Designing a minibinder against a MaoC-like protein

The target is a MaoC-like domain-containing protein from Burkholderiales, possibly just one domain of it.

Target sequence: MSTPVRFDDIQIGAKWRSTGRTLTEADLHDACMSSGDWHPIHADVEYARKTPLGQRIFQGSYGLHIAFGMATKFPELGNAVIAALGFSSWRYLAPLFVGDTVHVEVEIVGKRPTADGERGVVERQIKLVNQSGKVAQDGVSQTLVRRDGGLT

Starting design: GKVTEKEIKELAKQFAKEKKDPRYDFLDSMNVKFFAETYNDPEFRKLLKAKDADGMIDFMIKKTGGEPHPDLLQYYLLFIDMYQFVDRVVDN

The starting design is a helical minibinder of 92 residues that finds no well-defined placement on the target. All structures and effects on binding here are computational judgments, not measurements. Each trial mutates the template, meaning the best binder so far, and is compared with it.

Trial 1. Q: Is Y75H predicted to improve binding? A: No, predicted binding declines. Position 75, in the binder's sixth helix, trades tyrosine for a smaller, more polar ring. Neither version docks reliably, so contacts cannot explain the decline. Tyr75 stays.

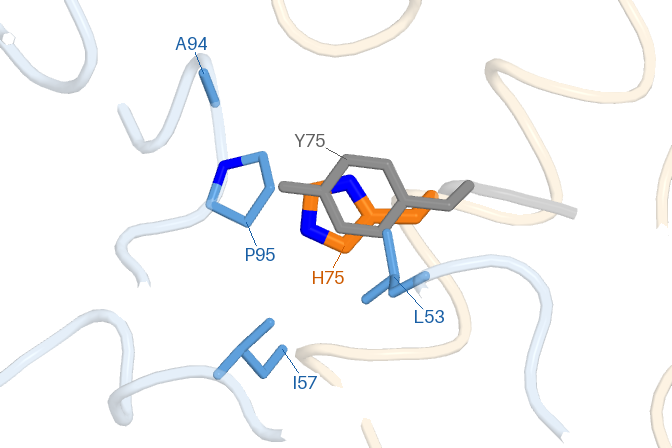
Y75H near target Leu53, Ile57, Ala94 and Pro95, with the old side chain gray, the new one orange and target residues blue. The close-ups each come from a single predicted structure, whose polar contacts are dashed; a bond that most other predictions lack is treated as absent in the text.

Trial 2. Q: Would the R23N variant outcompete the template? A: Plausibly not; they are predicted to be evenly matched. Removing this positive charge from the binder's second helix leaves its placement just as uncertain. Arg23 stays.

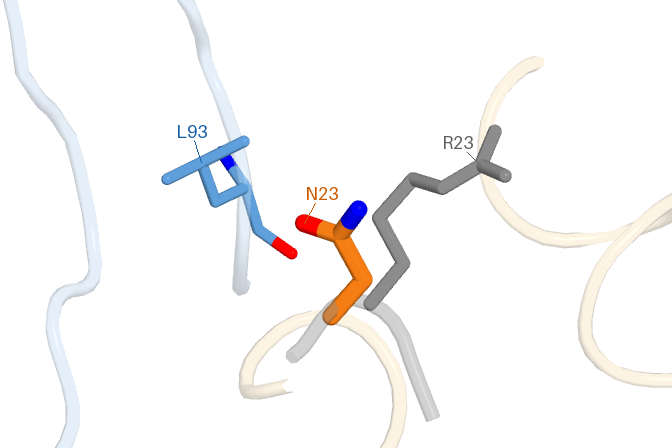
R23N beside target Leu93.

Trial 3. Q: Does M30F give the target a stronger partner? A: No, an equivalent one in the prediction. An aromatic ring replaces a flexible side chain in a binder loop, but there is still no settled interface to examine. Met30 stays.

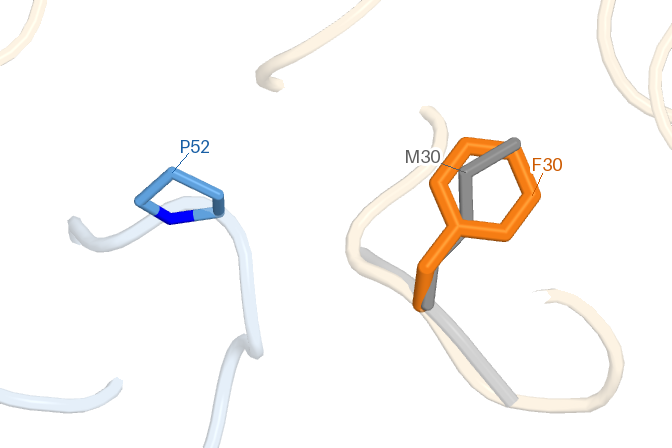
M30F beside target Pro52.

Trial 4. Q: Does F35V disrupt association with the target? A: No, predicted association is promoted. The previously unplaced binder now docks, with Val35 in its third helix just grazing target Pro52. So light a contact suggests that the benefit comes from removing bulk, perhaps letting neighboring residues reach the target. F35V enters the template.

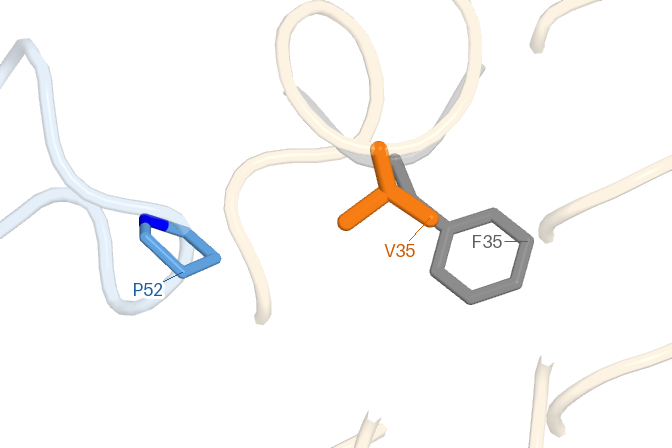
F35V beside target Pro52.

Trial 5. Q: True or false: D25W, F34M, E67V and Y75V together would favor binding. A: False; they are predicted to disfavor it severely. In the template, binder Asp25 forms a salt bridge with target Lys134, and binder Phe34 rests on target Lys50, Thr51 and Pro52. Binder Glu67 has a backbone hydrogen bond to target His39, while binder Tyr75 lies against target Leu53 and Pro95. The variant no longer docks reliably. Losing aromatic packing may contribute, but no single mutation can be blamed, and none is kept.

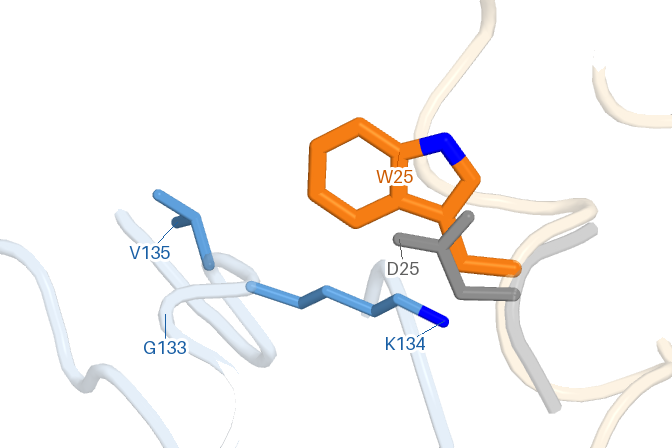
D25W near target Gly133, Lys134 and Val135.

Trial 6. Q: Does N31Y improve binding over the template? A: No, computed binding declines. From a binder loop, Asn31 hydrogen-bonds to the backbone of target Arg49 and Thr51, pairs backbone to backbone with Pro52, and nestles against Pro52 and Gly54. With tyrosine, the placement becomes uncertain. A large ring probably cannot reproduce the small amide's close fit. Asn31 stays.

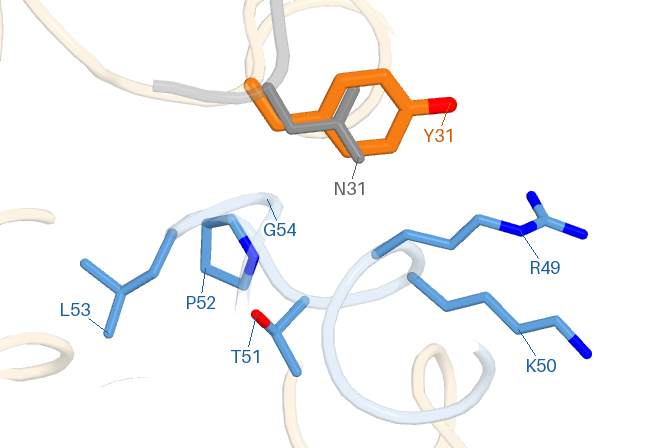
N31Y beside the target stretch from Arg49 to Gly54.

Trial 7. Q: Would E67M outcompete the template for the target? A: Yes, it is predicted to. This binder loop position keeps its backbone hydrogen bond to target His39, and methionine adds packing against target Pro40 and Tyr47. Those rings likely suit a nonpolar side chain better than a carboxylate. Binder Thr64 also gains a backbone hydrogen bond to target Tyr47, although binder Leu72 leaves target Thr51. E67M is carried forward.

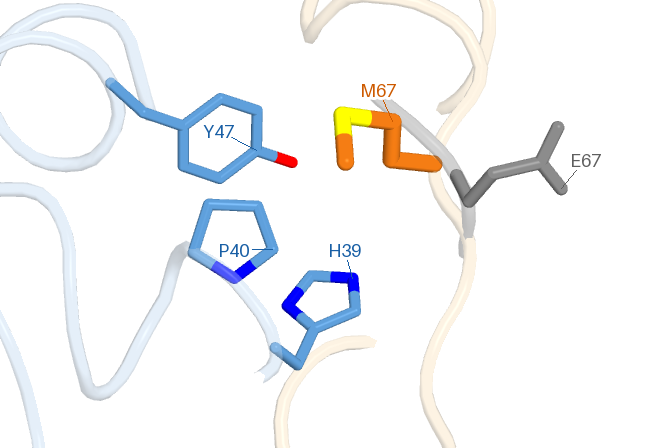
E67M with target His39, Pro40 and Tyr47.

Trial 8. Q: Do P22R, R23K, D71Y and Q74I together make a stronger partner? A: No, a far weaker one is predicted. In the template, binder Pro22 brushes target Leu93 and binder Arg23 leans on it. Binder Asp71 hydrogen-bonds to target His42 and the Gly60 backbone, and binder Gln74 grazes target Tyr92. The variant has no dependable placement. Replacing the polar Asp71 with a bulky ring is a plausible cause, but this trial cannot separate the mutations. All are dropped.

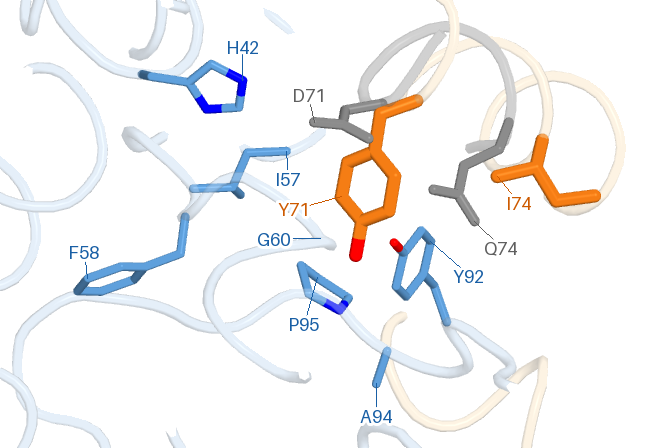
D71Y and Q74I near target His42, Ile57, Gly60 and Tyr92.

Trial 9. Q: Does D25N disrupt association? A: No, predicted association is essentially unaffected. In the binder's second helix, the neutral amide gives up the salt bridge to target Lys134 but still lies against that residue. The charge pair therefore seems dispensable. The template keeps Asp25.

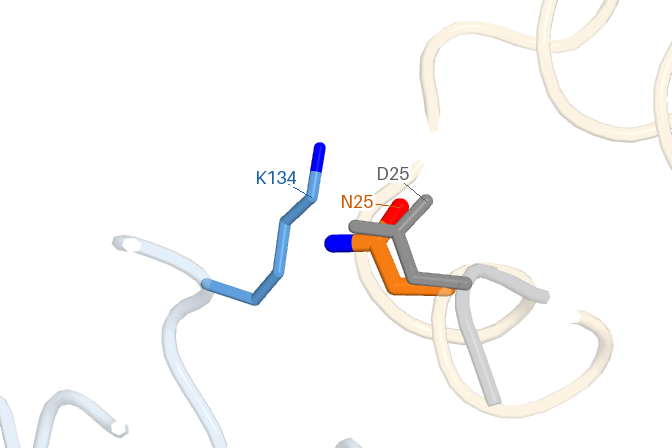
D25N beside target Lys134.

Trial 10. Q: True or false: F26Y would favor binding. A: False; it is predicted to disfavor binding. Either ring, projecting from the binder's second helix, sits against target Leu53 and Pro95, so the contacts do not explain the decline. The added hydroxyl may be unwelcome on this nonpolar patch. Phe26 stays.

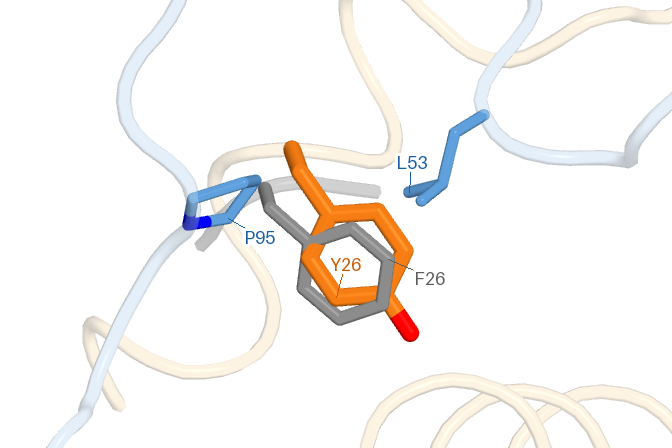
F26Y with target Leu53 and Pro95.

Trial 11. Q: Is binding improved by Q74D? A: No, predicted binding falls sharply. In the binder's sixth helix, Gln74 lightly touches target Tyr92, whereas aspartate makes no lasting target contact. Binder Thr64 and Met67 lose their hydrogen bond and packing, respectively, with target Tyr47, and binder Asp71 loses its hydrogen bond to target His42. Gains do not compensate: binder Asp28 forms a salt bridge with target Lys134, and binder Met67 and Pro68 form backbone hydrogen bonds to target Tyr47 and His39. Extra negative charge near binder Asp71 may unsettle the region. Gln74 stays.

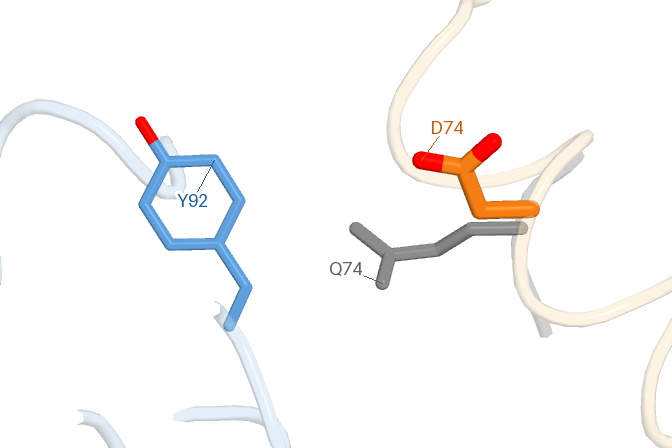
Q74D beside target Tyr92.

Trial 12. Q: Would D71N outcompete the template? A: No, it is predicted to lose badly. Asp71, in the binder's sixth helix, sits close to the like-charged target Asp37, yet hydrogen-bonds to target His42 and the Gly60 backbone. Asparagine removes the repulsion, but the binder no longer docks reliably. The carboxylate's ability to accept hydrogen bonds probably outweighs its awkward neighbor. Asp71 stays.

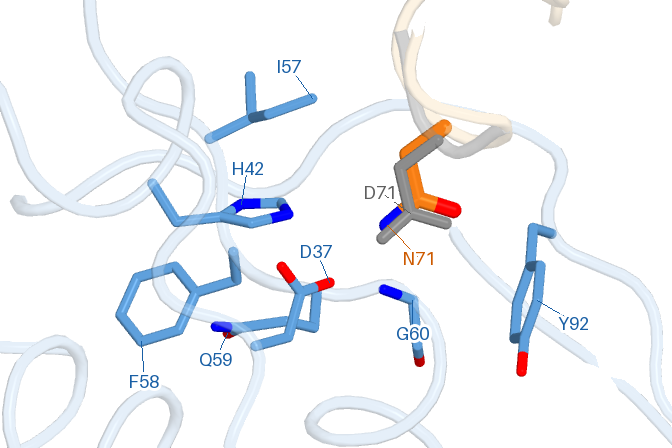
D71N among target Asp37, His42, Gln59 and Gly60.

Trial 13. Q: Do D25N, S29T, L73Q and Q74R together give the target a stronger partner? A: Yes, a stronger predicted partner. Binder Ser29 only skims target Leu53 and Phe97, whereas Thr29 settles against Phe97. Binder Arg74 reaches target Tyr92 more fully than glutamine does, and position 73 makes no lasting contact either way. Binder Asn25 still touches target Lys134, whose salt bridge passes to binder Asp28, while binder Asp71 loses its hydrogen bond to target His42. Fuller packing may explain the gain. D25N alone is neutral in trial 9, and the others are not isolated. All four enter the template.

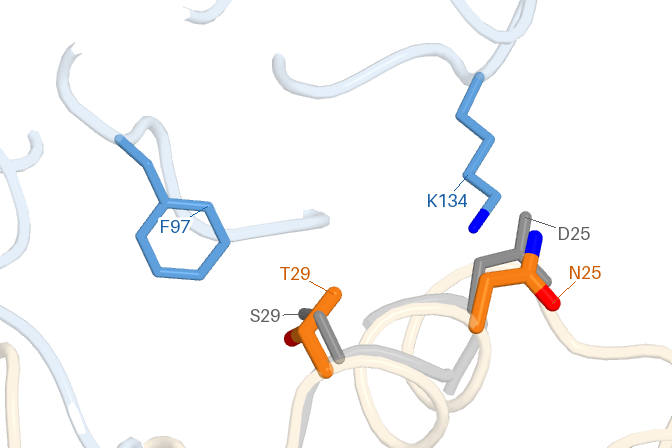
S29T and D25N with target Phe97 and Lys134.

Trial 14. Q: Does F79Y disrupt association? A: Yes, predicted association is weakened. This ring in the binder's sixth helix stays against target Pro52, and tyrosine adds a hydrogen bond to that residue's backbone. However, binder Val35 loses touch with target Pro52. Accommodating the hydroxyl may cost more than the bond returns. Phe79 stays.

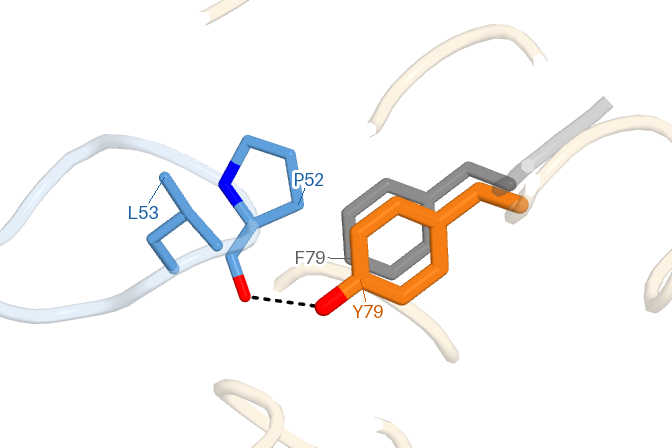
F79Y with target Pro52 and Leu53.

Trial 15. Q: True or false: H69S would favor binding. A: False; predicted binding is about the same. His69, in a binder loop, hydrogen-bonds to target Asp37 and touches Asp37, His39 and His42. Serine retains only the His39 contact. New packing of binder Met67 on target His39, and binder Asp71 on target Gln59, may offset the loss. His69 stays.

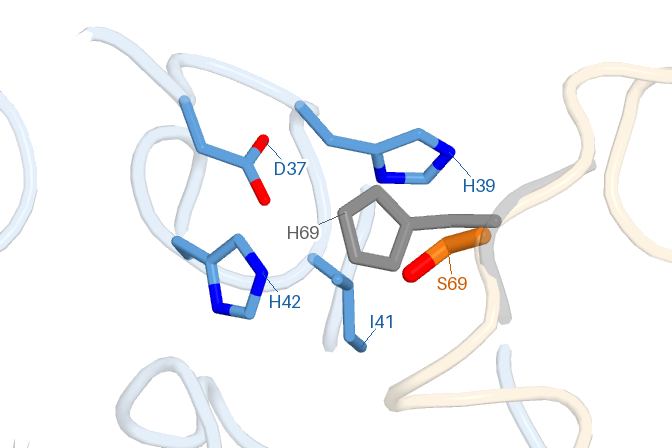
H69S near target Asp37, His39 and His42.

Trial 16. Q: Does L72I improve on the template? A: No, modelled binding declines. From the binder's sixth helix, leucine contacts target Ile41 and Leu53, and isoleucine adds Thr51. Binder Asp71 and Arg74 gain hydrogen bonds to target His42 and the Tyr92 backbone, respectively, but binder Val35 leaves target Pro52. These contacts do not readily explain the decline; isoleucine's branching near the backbone may suit the helix less well. Leu72 stays.

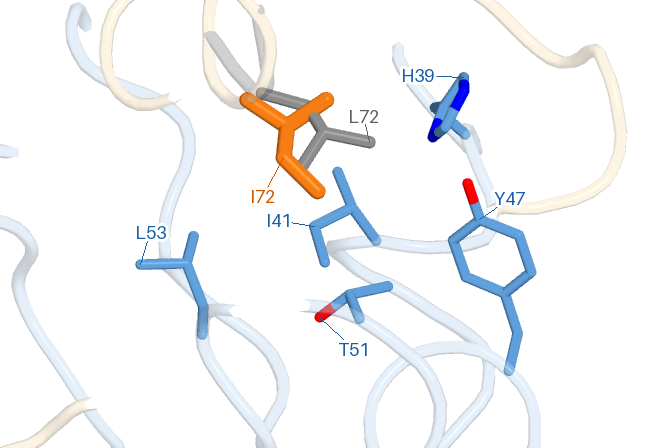
L72I with target Ile41, Thr51 and Leu53.

Trial 17. Q: Would L78T outcompete the template? A: Yes, the prediction says it would. Neither side chain at this position in the binder's sixth helix holds a target contact, but its neighbors gain some. Binder Arg74 and Tyr75 hydrogen-bond to the backbone of target Tyr92 and Ala94, respectively, and binder Phe79 reaches target Leu53. The smaller residue may let the helix seat more closely. L78T is kept.

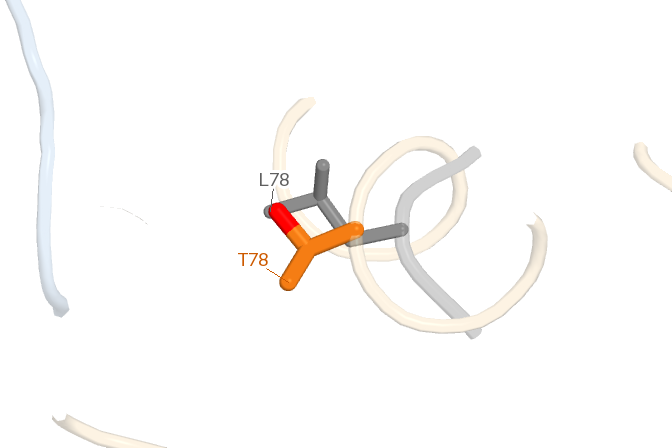
Close-up of L78T, with no target residue near enough to be drawn.

The best design overall carries D25N, S29T, F35V, E67M, L73Q, Q74R and L78T. It has a confidently modelled interface and is predicted to bind far better than the starting design.

Final design: GKVTEKEIKELAKQFAKEKKDPRYNFLDTMNVKFVAETYNDPEFRKLLKAKDADGMIDFMIKKTGGMPHPDLQRYYLTFIDMYQFVDRVVDN

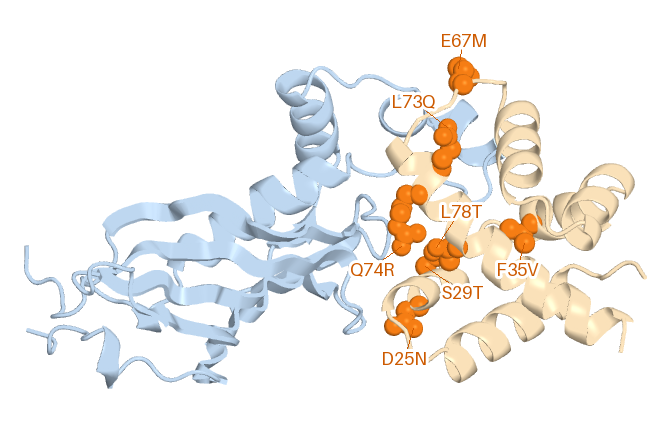
The final complex, with the target pale blue, the binder pale orange and side chains that differ from the start as orange spheres.

What does this target want from a binder? The predictions favor nonpolar packing around target Pro52, Leu53 and Pro95, supplied by binder Phe26, Phe34, Leu72, Tyr75, Tyr76 and Phe79, with methionine at binder position 67 against target Pro40 and Tyr47. They also favor compact polar anchors: binder Asn31 at the target backbone around Thr51, and binder Asp71 at target His42 and Gly60. Smaller side chains at binder positions 35 and 78 appear to help the neighbors fit. Binder Thr29 and Arg74 reach target Phe97 and Tyr92, though their benefit is seen only within a group. The charge at binder position 25 and the ring at 69 seem optional.

In the binder, the predictions argue against hydroxyls on Phe26 or Phe79, a bulky ring at 31, asparagine at 71, isoleucine at 72, aspartate at 74 and histidine at 75. An added hydrogen bond does not by itself ensure better predicted binding.